Researcher: The residue that catches my eye at this site is a phenylalanine, set in a target helix beside a methionine. The target is Cmr5, a CRISPR type III-B/RAMP module-associated protein from Gammaproteobacteria.

Target sequence: MAKKHKPAGPPKYRKDAPATQPPAAVSVSRDLPPSPSAREEPRDRGTPEQQRARFALDRIKALAEEWRNDLKTQKEFNSHASAMPFMIRANGLGQTAAFYRRKGTDHVYYRLYALLGDWLAQAERPFDGKPDLLAAITQSEQDAYLAAQIESLLFLDWVKKLASAFLAREDEADEGGVAS

Starting binder, a 70-residue helical minibinder: DDLEDRVKEELKELLRENGLSEGYVEIAYYALYLIAQAAGDPSDEALFEAVEDPEVQRRILEAVREAAAQ

Backbone model:
């Protein structure tokens, strides 16, 4: 597609917002109280990484089955799962959640939004019992919000890897890390 | 949405012209969205206009290059 020629426009966009480079905060070990709705002891269900991986795997396999005849949606979800961790590191959990909610509940954006919201609402997670991600974010105190942001990055690392393993991908590039 | 698809096609072209994978299109689109939101108008029409602004393009590419370095 040819580049359009355009007269000099107003300098509406001169502000230089840095992309961002927040250092990953320390991994949050676990300081959250158990959820009142939890029935099983967290230790009996594996390590935190095993719990993240198991939850993500179950959901990704369900999506792969739901979309078994819809490769376009599989590729779209995969692309967003790859992009979302960077968006959170660059601009925070709140801005990223709002972006993925803006298309309503009948869109692939919402499927990723809801997956993350569901995880953060699990027993002993930062938004325990509050599965609507934006509602939980806007109601949270700063320490719960920061814990949720760290937890999101840990969980989405599994979502990204498992989506790449189980869902169709774009075949365009050998980017290392953030392909498709 | 027709305008969103057209914006993403322009972003893919911008990425290609700069030696970057089209797989970054969602990060590029998000960067464009944030630039427009900060300017007060994240509408599809504003995004379509903004994607052609060279300073906006520079900022989009900066965000994509940072993502690619991760």

Modeller: That is the target's Phe86, next to Met87. The binder's second helix lies across these and Phe99, while its fourth helix also meets Phe86. All structures and binding effects here are computed estimates that only experiments could confirm. Each round is compared with the reference, meaning the best design so far.

Researcher: Where does the binder with p.Glu66Tyr land relative to the reference?

Modeller: Far below it in the predictions. Glu66, on the fourth helix, rests against the target's Phe86. With tyrosine the binder has no reliable placement, perhaps because there is too little room for a ring.

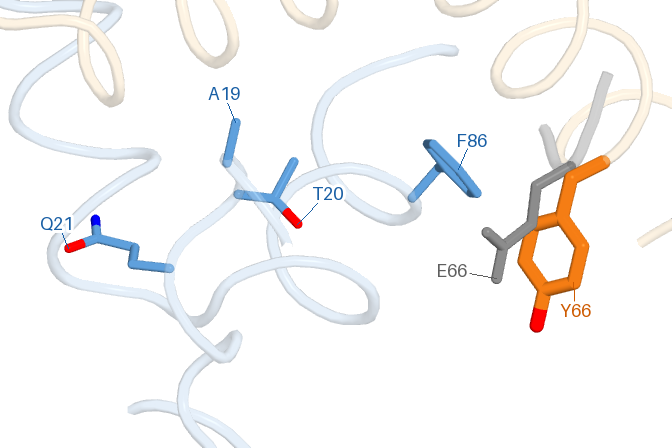
The p.Glu66Tyr swap near target Phe86 and Ala19 to Gln21, with the old side chain gray, the new one orange and target residues blue. Each close-up shows one of several predicted models, with close polar atoms joined by dashes; the description keeps to bonds found in a majority of the models.

Researcher: Weaker or stronger with p.Arg59Tyr?

Modeller: Much weaker, as modelled. Arg59, also on the fourth helix, only grazes the target's Lys15, Asp16 and Ala17, yet tyrosine leaves the pose uncertain. Such light contacts don't explain so large a loss.

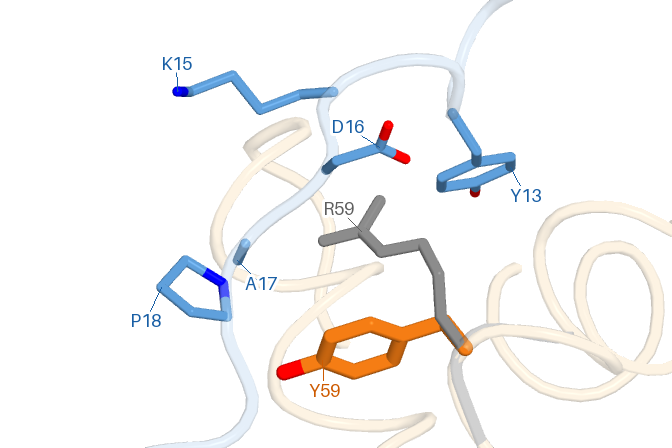
The p.Arg59Tyr variant laid onto the earlier pose, near target Tyr13 and Lys15 to Pro18.

Researcher: Does p.Tyr30Arg enhance affinity, reduce it or leave it alone?

Modeller: It is predicted to reduce it. Tyr30, on the second helix, sits against the target's Met87 and Phe99, and arginine yields no dependable pose. A charge is probably unwelcome between those nonpolar side chains.

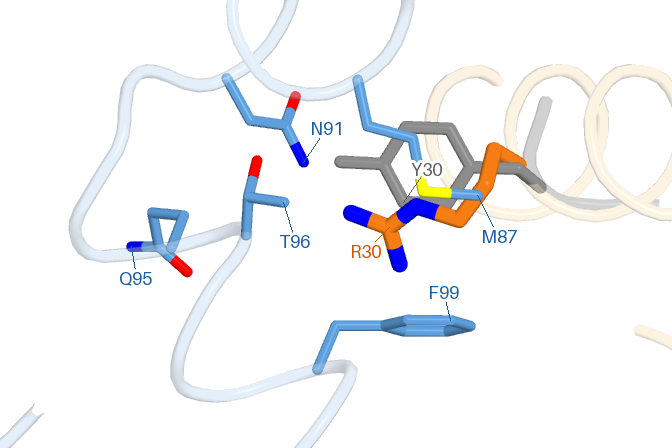
The p.Tyr30Arg swap among target Met87, Asn91, Gln95, Thr96 and Phe99.

Researcher: Where does p.Glu10Lys land?

Modeller: On par with the reference, by prediction. Glu10, on the first helix, forms a salt bridge with the target's Lys4, whereas lysine finds no lasting partner. That bridge seems to count for little, and the starting design stays the reference.

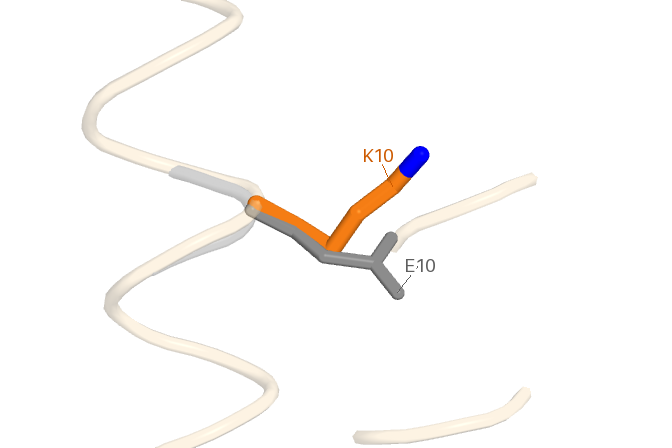
The p.Glu10Lys swap, with the old binder laid onto the new pose and no target residue close enough to draw.

Researcher: Is the binder weaker or stronger with p.Ala36Met?

Modeller: Neither, in the models. Ala36, on the second helix, just brushes the target's Tyr13. The pose moves with methionine, but the longer side chain gains no stable contact.

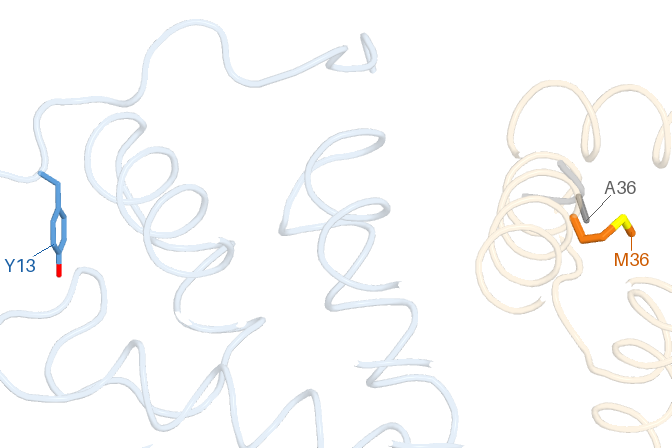
The p.Ala36Met swap beside target Tyr13.

Researcher: How would you categorise p.Lys8Leu?

Modeller: As predicted to lower affinity. Lys8, on the first helix, hydrogen-bonds to the target's Tyr109. Leucine cannot make that bond and holds on to nothing else, and the binder shifts. The polar tip may help position this helix.

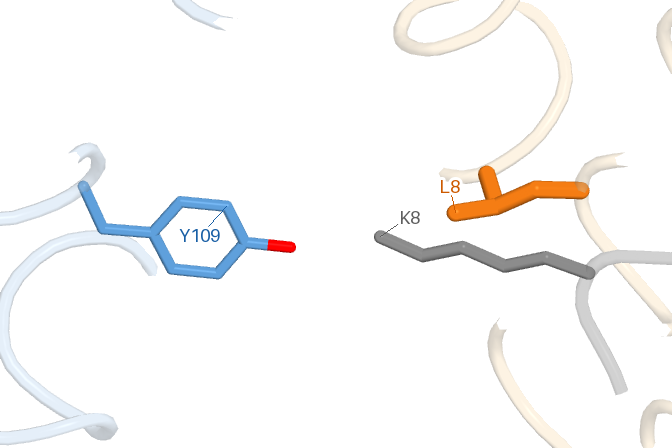
The p.Lys8Leu swap beside target Tyr109.

Researcher: Where does the pair p.Glu52Val/p.Glu66Trp fall?

Modeller: Far below the reference, as computed. Glu52, on the third helix, lies against the target's Lys4 and forms a salt bridge with it, while Glu66 meets Phe86. With both replaced, the placement is unreliable. The result echoes the earlier ring at 66, but neither swap can be blamed alone.

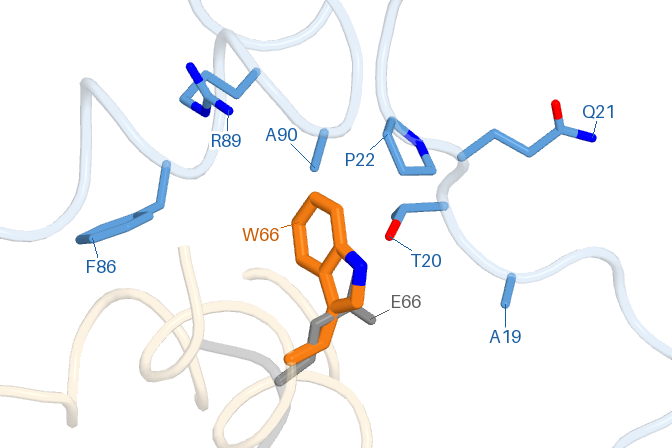
The p.Glu66Trp swap near target Phe86, Arg89, Ala90 and Ala19 to Pro22.

Researcher: Weaker or stronger with p.Glu55Leu?

Modeller: Neither is predicted. Glu55, on the fourth helix, makes only glancing contact with the target's Tyr13, and leucine makes none that persists. The charge here appears dispensable.

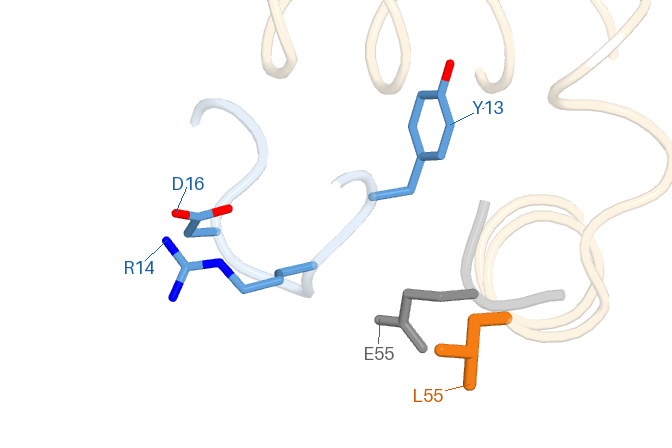
The p.Glu55Leu swap near target Tyr13, Arg14 and Asp16.

Researcher: Which category fits p.Arg59Met?

Modeller: Strongly affinity-reducing, by prediction. Arginine's faint contact with target residues Lys15 to Ala17 again gives way to an uncertain pose. Methionine and tyrosine both remove the positive charge, so that may matter, though the contacts don't establish it.

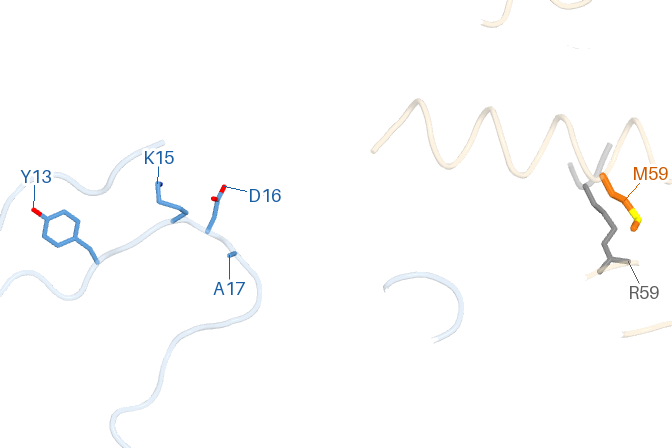
The p.Arg59Met swap near target Tyr13, Lys15, Asp16 and Ala17.

Researcher: Where does p.Tyr30Phe land?

Modeller: Far above the reference in the predictions, so it takes over that role. Without the hydroxyl, the ring keeps the target's Met87 and Phe99 and also nestles against Asn91, Gln95 and Thr96. Together with the arginine result, this suggests a pocket that prefers a wholly nonpolar occupant. Elsewhere, binder Tyr24 meets target Gly177, and the backbone of binder Pro42 hydrogen-bonds to target Arg102.

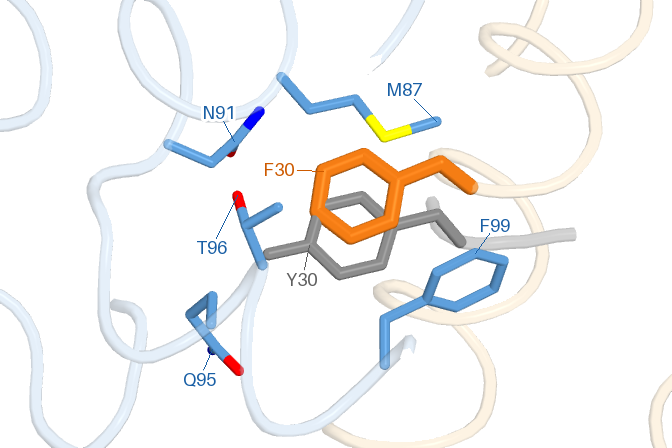
The p.Tyr30Phe swap among target Met87, Asn91, Gln95, Thr96 and Phe99.

Researcher: On that background, is p.Tyr33Trp weaker or stronger?

Modeller: Stronger, as modelled, and it joins Phe30 in the reference. Tyr33, a helical turn along, lies on the target's Phe99 and Arg102. Tryptophan keeps both and reaches Ala98, so its broader ring probably covers this surface better. Binder Asp1 gains a salt bridge with target Lys103, although the Pro42 bond goes and binder Glu4 comes near the like-charged target Glu76.

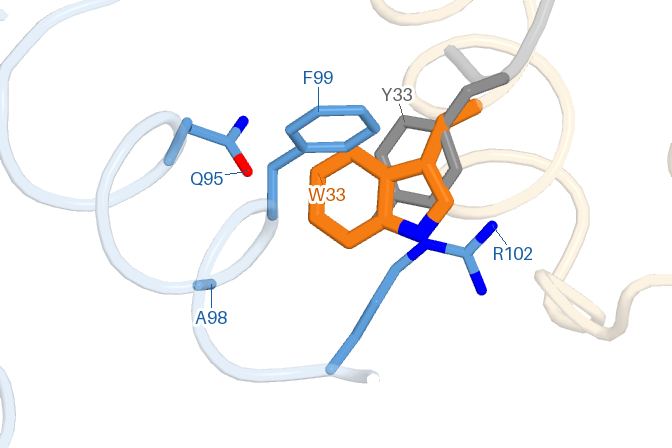
The p.Tyr33Trp swap against target Gln95, Ala98, Phe99 and Arg102.

Researcher: How do you classify p.Ala46Val?

Modeller: As affinity-reducing in the predictions. Neither residue at this third-helix position keeps contact with the target, but the pose shifts and Asp1 loses its bridge to target Lys103. The effect looks indirect, perhaps because a branched valine suits the helix less well.

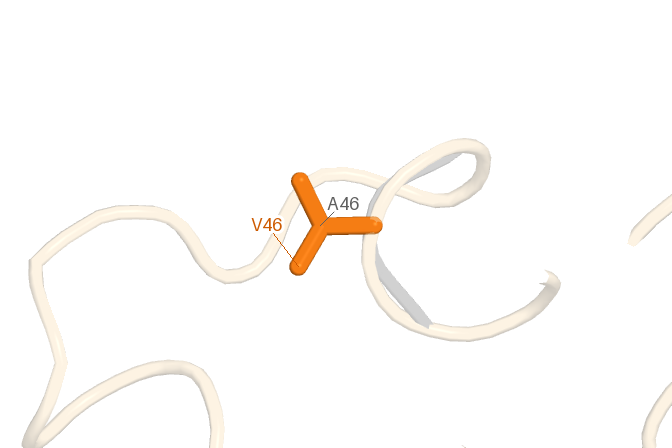
The p.Ala46Val swap, with the old binder laid onto the new pose and no target residue within drawing range.

Researcher: Where does p.Gln70Trp stand against the reference?

Modeller: Level with it, as computed, so glutamine stays. At the binder's tail, Gln70 touches the target's Phe86, and tryptophan adds Arg89 and Ser180. The Pro42 bond to target Arg102 returns while the Asp1 bridge to Lys103 disappears. More contact at this end brings no net gain.

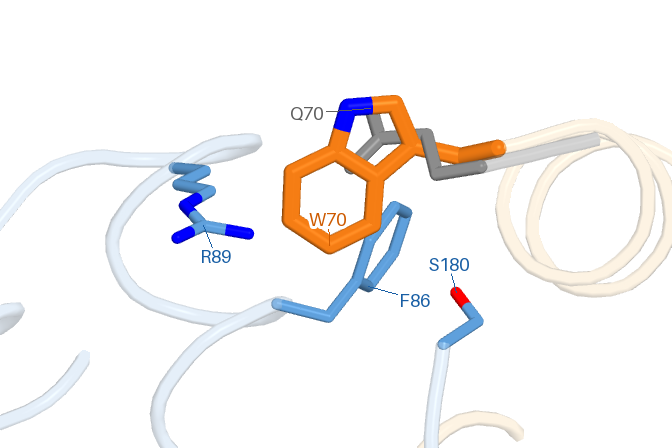
The p.Gln70Trp swap beside target Phe86, Arg89 and Ser180.

Researcher: Weaker or stronger with p.Ile27Lys?

Modeller: Predicted to be much weaker. Ile27, on the second helix, fits against the target's Ala83 and Phe86. Lysine reaches both too, but presumably pays heavily for bringing a charge onto that greasy patch. Neighbouring binder Glu26 also loses its hydrogen bond to target Ser79.

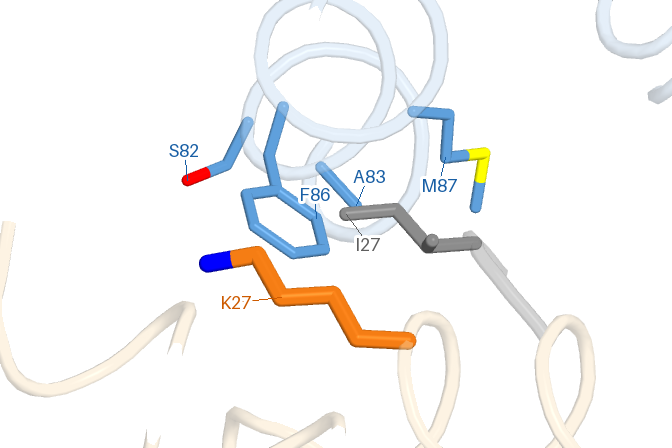
The p.Ile27Lys swap among target Ser82, Ala83, Phe86 and Met87.

Researcher: What category does p.Glu26Pro/p.Leu47Met belong in?

Modeller: Affinity-enhancing, by prediction, and both swaps enter the reference. Glu26 lies against the target's Ser79 and His80 and hydrogen-bonds to them. Proline gives up those bonds but touches both residues plus Ala83, and its compact ring may suit this spot early in the second helix. Position 47, on the third helix, only skims target Arg102 as either leucine or methionine.

Elsewhere, binder Glu4 gains a hydrogen bond to target His107, Lys8 a salt bridge to Glu76, and Tyr29 a contact with Tyr109. Since the swaps come together, neither can claim the credit.

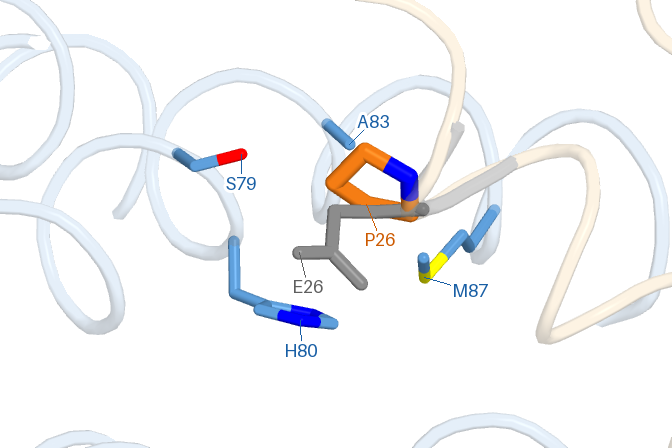
The p.Glu26Pro swap beside target Ser79, His80, Ala83 and Met87.

Researcher: Where does p.Tyr24Met land?

Modeller: On par in the models, so tyrosine stays. In this reference Tyr24, on the second helix, has no persistent target contact, and methionine has none either. Binder Ile27 picks up target Met87, without a clear benefit.

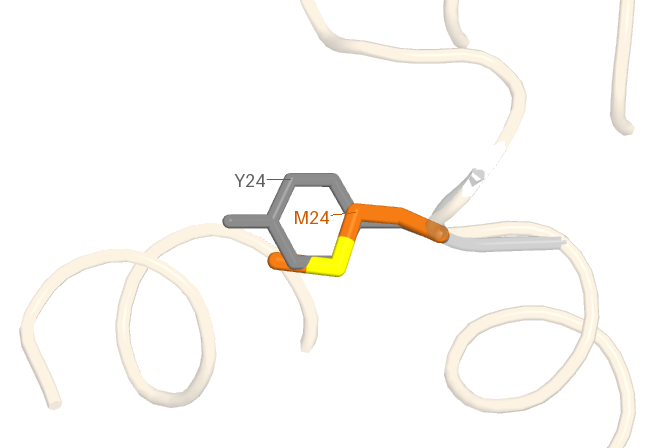
The p.Tyr24Met swap, with the old binder laid onto the new pose and no target residue near enough to show.

Researcher: Which design is best overall?

Modeller: The one carrying p.Glu26Pro/p.Tyr30Phe/p.Tyr33Trp/p.Leu47Met. It is predicted to bind far better than the start, with a confidently modelled interface.

Final sequence: DDLEDRVKEELKELLRENGLSEGYVPIAYFALWLIAQAAGDPSDEAMFEAVEDPEVQRRILEAVREAAAQ

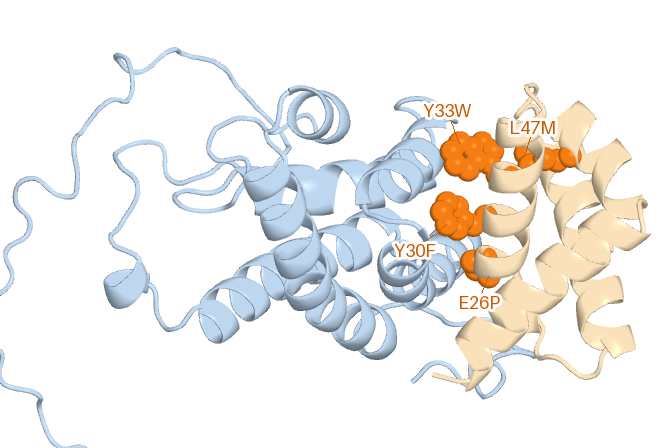
The whole final complex, with the target pale blue, the binder pale orange and side chains that differ from the start as orange spheres.

Researcher: So what does this target want from a binder?

Modeller: The predictions favor a largely nonpolar face on the binder's second helix. That means phenylalanine at 30 by the target's Met87 and Phe99, tryptophan at 33 over Ala98, Phe99 and Arg102, and a hydrophobic residue such as isoleucine at 27 against Ala83 and Phe86. Proline at 26 fits by Ser79 and His80, though it is tested only alongside Met47.

Around that core they favor polar partners. Binder Lys8 pairs with the target's Glu76 and Tyr109. Without being tested by swaps, Glu4 also bonds to target Lys103, His107 and Tyr109, Gln37 to Gln95, and Asp44 to Arg102 and Lys103.

They argue against a positive charge at 27 or 30, a hydroxyl on the ring at 30, leucine at 8, valine at 46, large rings at 66 and replacing Arg59. The swaps tried at 10, 24, 36, 55 and 70 make little predicted difference.